The target was profilin from Dimargaritaceae.

Target sequence: MSWQAWADNVTSSGFKQGAIYGQQGGCWAASGGLDLKGNEHANLVAAFRDASGVRGQGLWVNGVKYIALQCDSECLMGRKGDTGVICIKTKQAILIGVYDASLQAGEANKRLTNIAASLSATGY

Starting minibinder sequence: SEEEAEKEVEDIATAIQNAANGLFDKEMKRAVLRTLLKRLRRLREKGEGDPKEVERLIREAERLLKEANQ

Modelled complex:
Amino acid sequence: MSWQAWADNVTSSGFKQGAIYGQQGGCWAASGGLDLKGNEHANLVAAFRDASGVRGQGLWVNGVKYIALQCDSECLMGRKGDTGVICIKTKQAILIGVYDASLQAGEANKRLTNIAASLSATGY
Amino acid sequence: SEEEAEKEVEDIATAIQNAANGLFDKEMKRAVLRTLLKRLRRLREKGEGDPKEVERLIREAERLLKEANQ
Repeated sequence: MSWQAWADNVTSSGFKQGAIYGQQGGCWAASGGLDLKGNEHANLVAAFRDASGVRGQGLWVNGVKYIALQCDSECLMGRKGDTGVICIKTKQAILIGVYDASLQAGEANKRLTNIAASLSATGY
Repeated sequence: SEEEAEKEVEDIATAIQNAANGLFDKEMKRAVLRTLLKRLRRLREKGEGDPKEVERLIREAERLLKEANQ
């Protein structure tokens, strides 16, 4: 089982872009062209601890600024028009899914949460 | 700890349900189910988690893996 299979599972679940990043850094795999730029990874890690930064400056993924919505220690959600992003951390990873108008935010959250729980179940 | 084992069993149950519901393609389903079985069998060996639930999950994962191999 490869990391690319997990990233592809995100896009196969209806996301336009998907990625698995290590919490300590590094893209383990990506699908649909998702690539965290500059300080975006570090800012995601910090936001899981304290979302005040992303609430003030936006949630940035792949060079796109999203308005922060619901953010807590395990899940960061953002919106830009009809598109959105969800970031979910596990013990060792951060799963990221970017979705468009074909998916409602609640459904996108449910689907990415199910993938994250499955990854956690395998020990990550 | 007992709490960590219970969380692991809950996550495994979710992953098995996702496999049953078609979240994974055939090749990924097999790989995930093999990993989950390995973890469940270790829990059983150590006596961790609710033993009835662990046994139930082992049988379900075995059933799904058999179907995925056909």

All structures and binding outcomes described here were computed, not measured.

The first variant made two swaps in the binder, N18S and L23N. N18, in helix 1, had hydrogen-bonded to target S118 and the backbone of N114. L23, in the loop, had rested against target I115 and made a backbone hydrogen bond to N9. When introduced into this binder, the pair was predicted to impair binding severely. No reliable bound structure emerged. Serine may have been too short to bridge both partners, or asparagine too polar for I115. The starting design remained the parent, the best design so far and the basis for the next variant.

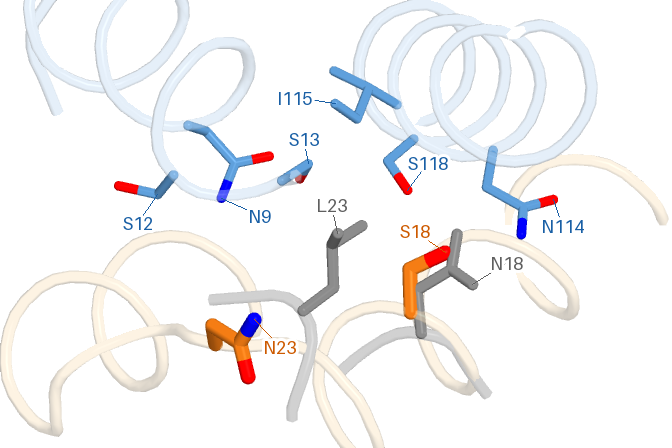
N18S and L23N laid onto the parent's pose near target N9, N114, I115 and S118, with old side chains gray, new ones orange and target residues blue. Dashes in these pictures mark polar contacts in a single prediction; the text counts only contacts that most of the models share.

D11Y replaced a helix 1 aspartate that had touched target A121. For this variant, the predicted affinity improved. The tyrosine lay across target A117, S120 and A121, whose small side chains probably offered a shallow surface better suited to a broad ring than to a short, charged group. D11Y was carried forward.

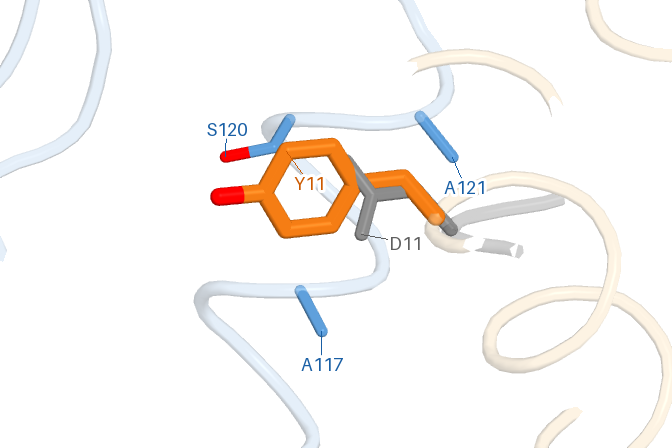
D11Y beside target A117, S120 and A121.

M28H and V32L changed helix 2, where M28 had contacted target A5, W6 and N9, and V32 had met M1 and W6. In the computational screen, these swaps were predicted to weaken binding greatly, and the parent was kept. The binder could not be placed with confidence. A polar ring in place of flexible methionine, or the extra bulk of leucine, may have spoiled the fit around W6.

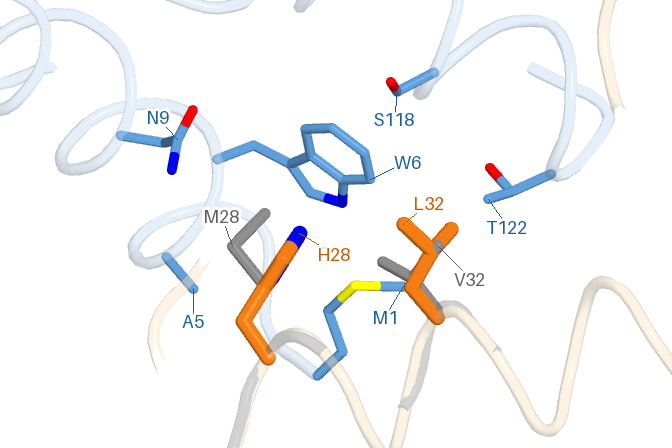
M28H and V32L overlaid on the parent's pose near target M1, A5, W6 and N9.

N18E and L23Q altered the binder's link to target N114 and S118, along with the leucine beside I115. Carrying both, the binder was expected to bind far less readily, so neither was retained. No dependable contacts could be read. Glutamate cannot donate hydrogen bonds as asparagine's amide does, and glutamine is a polar substitute for leucine, so either could have been responsible.

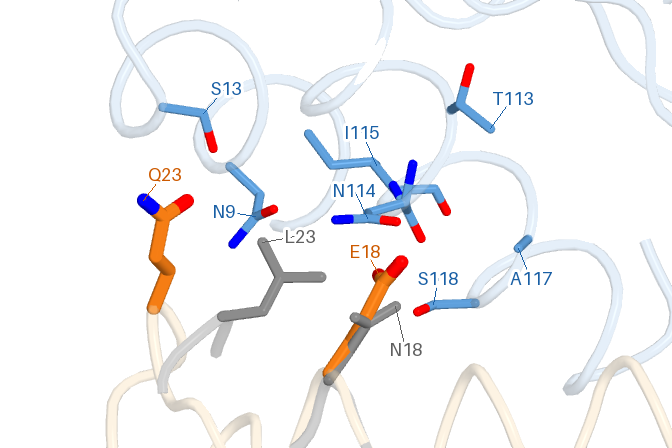
N18E and L23Q on the parent's pose, with target N9, N114, I115 and S118.

V32S and L36M replaced helix 2 residues that had leaned on target M1 and W6, and on A121, respectively. When introduced together, they impaired modelled binding sharply, and the parent stood. There was no trustworthy complex to inspect. Serine plausibly removed nonpolar surface beside the tryptophan, although the longer methionine might also have fitted poorly.

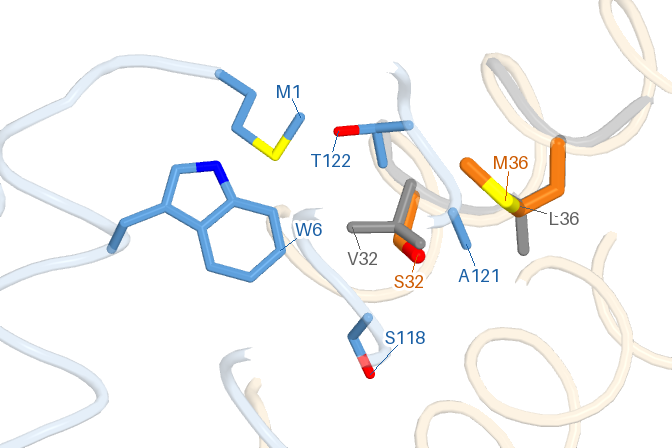
V32S and L36M laid onto the parent's pose near target M1, W6 and A121.

Y11F removed the hydroxyl from the binder ring covering target A117, S120 and A121, while F24Y added one to the loop ring against W6 and S118. For this variant, the computed affinity declined steeply, and both swaps were dropped. Its position on the target was uncertain. There may have been no room for a longer side chain at binder position 24, or the hydroxyl at 11 may have mattered.

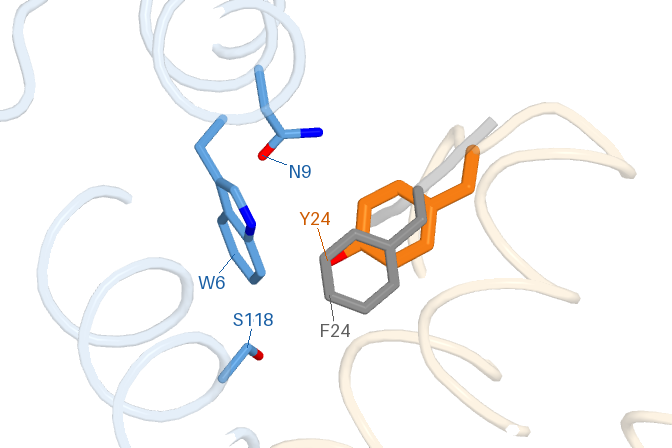
F24Y overlaid on the parent's pose beside target W6, N9 and S118.

I12M, L23M and F24Q came next. Binder I12, in helix 1, had touched target A121, while L23 had met N9 and I115, and F24 had met W6 and S118. The screen predicted much weaker binding, leaving the parent in place. No convincing binding arrangement was found. Trading a rigid ring for flexible glutamine was a plausible cause, though its effect could not be separated from those of the methionines.

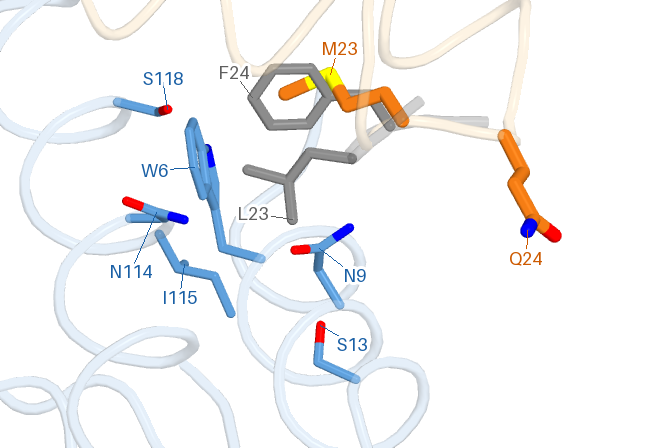
L23M and F24Q on the parent's pose near target W6, N9, I115 and S118.

L23R, T35R and R39K changed the loop leucine beside target I115 and two helix 2 residues touching target T122. Binder R39 had also hydrogen-bonded to the backbone of target A121. With these swaps, the binder was expected to bind much less readily, and they were discarded. The contacts were unresolved. The new arginines may have forced bulk and charge into close packing, while lysine may have missed the backbone bond.

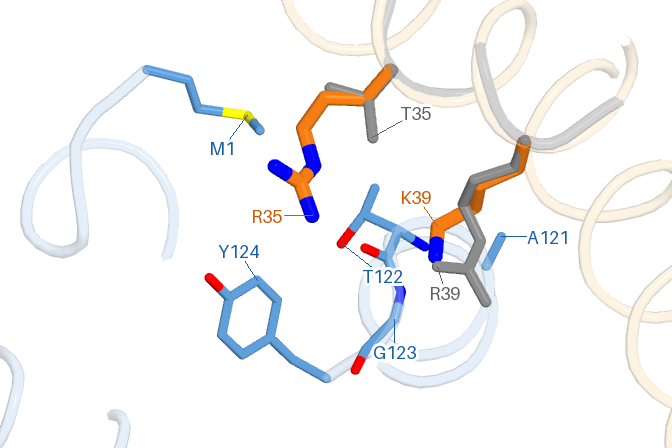
T35R and R39K laid onto the parent's pose near target M1, A121, T122 and G123.

T14V in helix 1 was combined with L36V and K38R in helix 2. T14 had touched target A117 and L36 had touched A121, while K38 had no lasting target contact. When introduced into the parent, the trio improved predicted binding, and all three were carried forward. Each valine kept its predecessor's partner, R38 made no steady contact, and binder L23 lost its backbone bond to target N9, so the contacts did not explain the gain. Replacing threonine's hydroxyl with a methyl group may have suited nonpolar A117, but no swap was isolated.

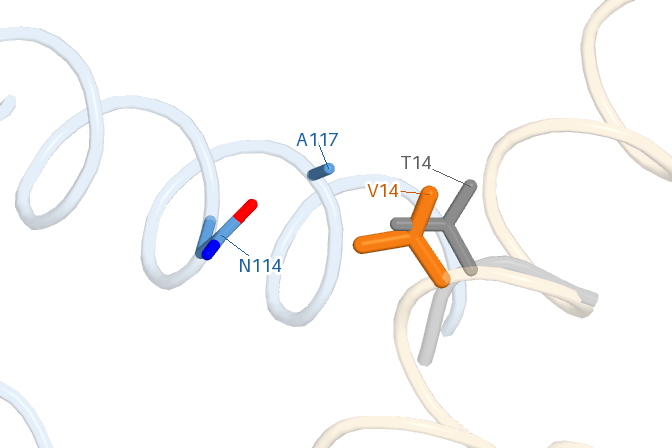
T14V beside target N114 and A117.

L23M was then made alone. In this parent, the loop leucine only grazed target N9, S13, I115 and S118. For the L23M variant, the predicted affinity held roughly steady, and the parent was retained. The methionine settled against target N114 and I115, while binder M28 lost a contact with target M1. The gain and loss may have offset each other, with one nonpolar side chain serving about as well as the other.

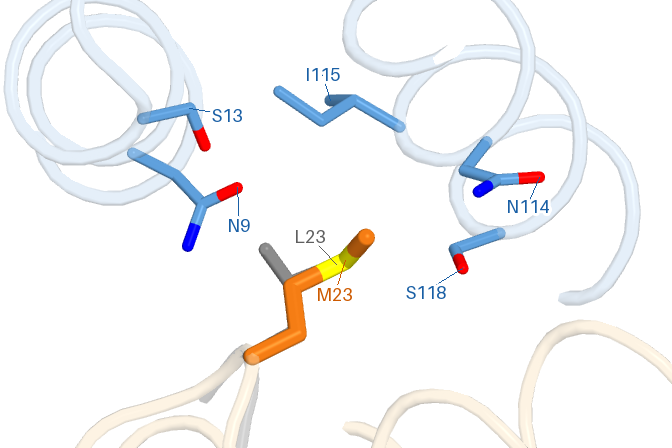
L23M among target N9, S13, N114, I115 and S118.

E8L changed a helix 1 residue with no persistent target contact, and F24H changed the loop ring lying against target W6 and S118. In the screen, the pair was predicted to strengthen binding, and this variant became the parent. H24 hydrogen-bonded to target N9 and S118, whereas L8 merely brushed S120 and A121. Binder L23 regained its backbone bond to N9, and both it and binder N18 gained packing against target N114. Histidine probably suited this spot by keeping a compact ring while adding polar partners, though a contribution from E8L could not be excluded.

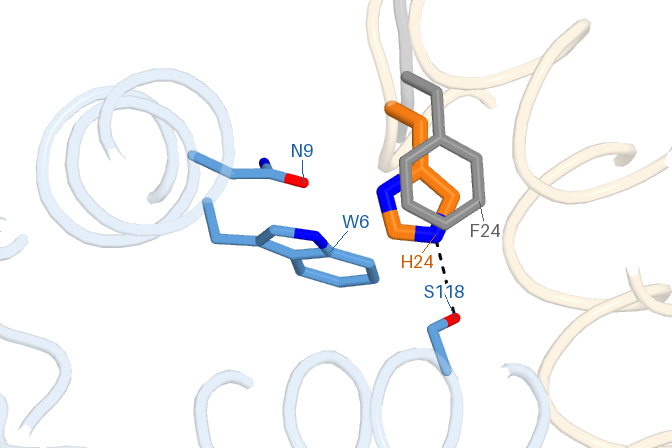
F24H with target W6, N9 and S118.

H24N, M28I and R39Q followed. Binder H24 had bridged target N9 and S118, M28 had nestled against M1, W6 and N9, and R39 had bonded to the backbone of A121. So altered, the binder was expected to bind far less readily, and the parent stayed. No credible complex resulted. Asparagine and glutamine may have been too short to preserve the hydrogen bonds, and branched isoleucine may not have fitted where methionine did.

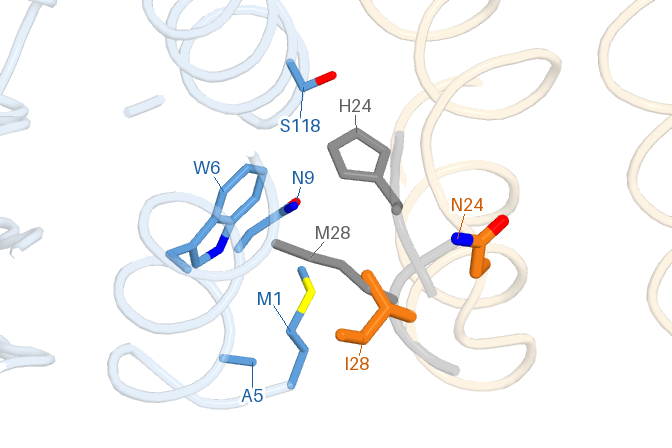
H24N and M28I overlaid on the parent's pose near target M1, W6, N9 and S118.

Y11F, V14L and T35I affected the binder's tyrosine over target A117, S120 and A121, its valine on A117 and its threonine on T122. When introduced together, they were predicted to impair binding heavily, and none was kept. The new contacts could not be established. Greater hydrophobicity was apparently not enough: the larger side chains at 14 and 35 may have crowded the target, or a lost hydroxyl may have been useful.

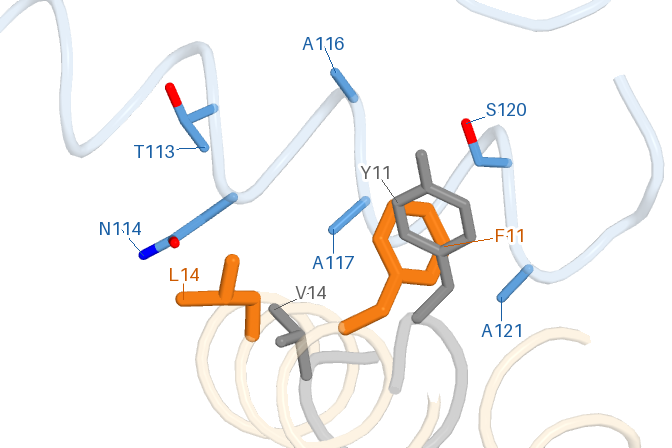
Y11F and V14L near target N114, A117, S120 and A121.

A15H, N18H and V36D spanned both binder helices. A15 had sat against target S118, N18 had bonded to N114 and S118, and V36 had touched A121. For this variant, the modelled affinity fell drastically, so the parent was unchanged. No well-defined placement appeared. Histidine probably needed more room than alanine or asparagine had left, and aspartate could have buried a charge against a methyl group.

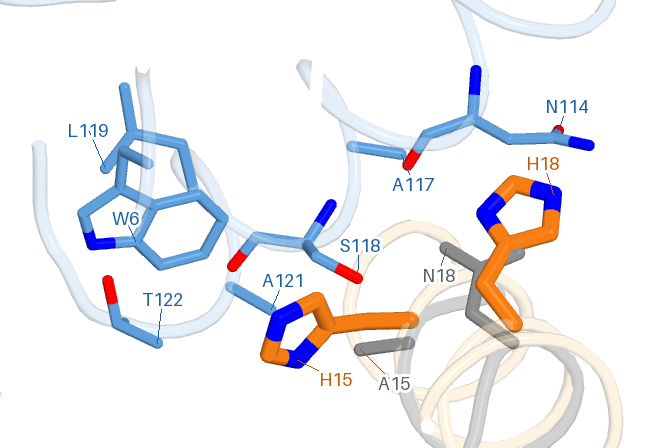
A15H and N18H on the parent's pose beside target N114, A117, S118 and A121.

L8G removed a binder side chain that had skimmed target S120 and A121, and R39F replaced the arginine bonded to the backbone of A121. The screen predicted a large loss of binding, and the swaps were set aside. The bound geometry was unreliable. Phenylalanine's side chain could not have supplied that hydrogen bond, and flexible glycine may have destabilized helix 1.

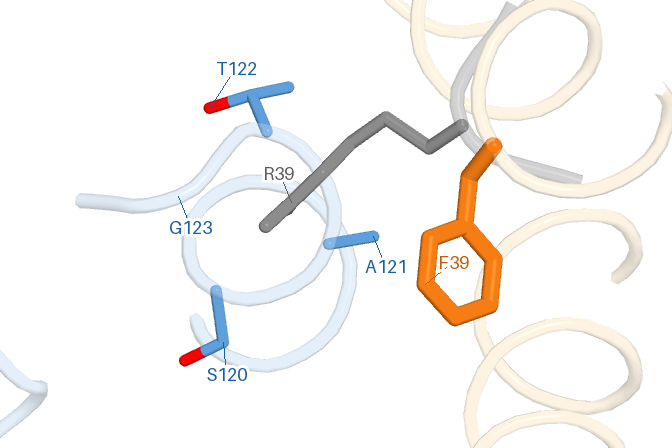
R39F near target S120, A121, T122 and G123.

I12V, L23M and R39K were all conservative swaps. Binder I12 had contacted target A121, L23 had met N9, N114 and I115, and R39 had bonded to the backbone of A121. Bearing all three, the binder was expected to bind much less readily, and the parent was kept. No firm contacts could be assigned. Because L23M alone had been about neutral in an earlier parent, the shorter side chains at 12 and 39 were the likelier causes.

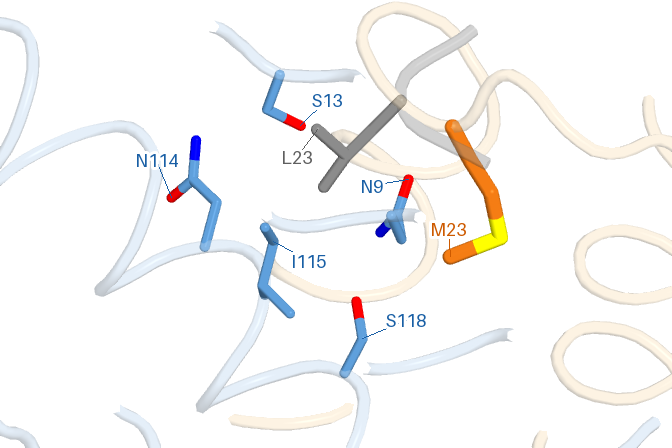
L23M beside target N9, S13, N114, I115 and S118.

The best design overall carried E8L, D11Y, T14V, F24H, L36V and K38R. It was predicted to bind far better than the starting design, and its interface was modelled with confidence.

Final sequence: SEEEAEKLVEYIAVAIQNAANGLHDKEMKRAVLRTVLRRLRRLREKGEGDPKEVERLIREAERLLKEANQ

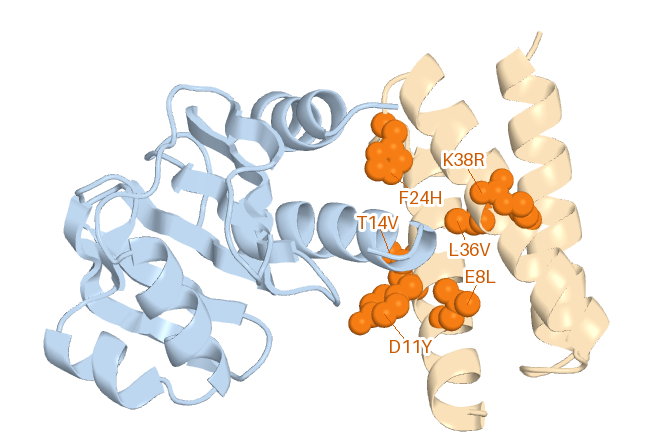
The whole final complex, with the target pale blue, the binder pale orange and side chains that differ from the start as orange spheres.

The predictions favored a binder that covered target A117 to T122 with closely fitting, mostly nonpolar side chains. Tyrosine at binder position 11 was the only improvement isolated by a single swap. It was joined by I12 and V36 on target A121, V14 on A117, a small A15 against S118 and T35 on T122. Nonpolar binder residues M28, A31 and V32 covered a second patch around target M1 and W6, while binder position 23 accepted leucine or methionine beside target I115.

The favored hydrogen bonds came from an amide at binder position 18, reaching target N114 and S118, a histidine at 24, bridging N9 and S118, and an arginine at 39, reaching the backbone of A121. The predictions argued against replacing N18 or R39, putting polar residues at 23, 28, 32 or 36, adding bulk at 14, 15 or 35, or using tyrosine, glutamine or asparagine at 24. These warnings all came from combined swaps, so each marked a risk without establishing the cost of any one change.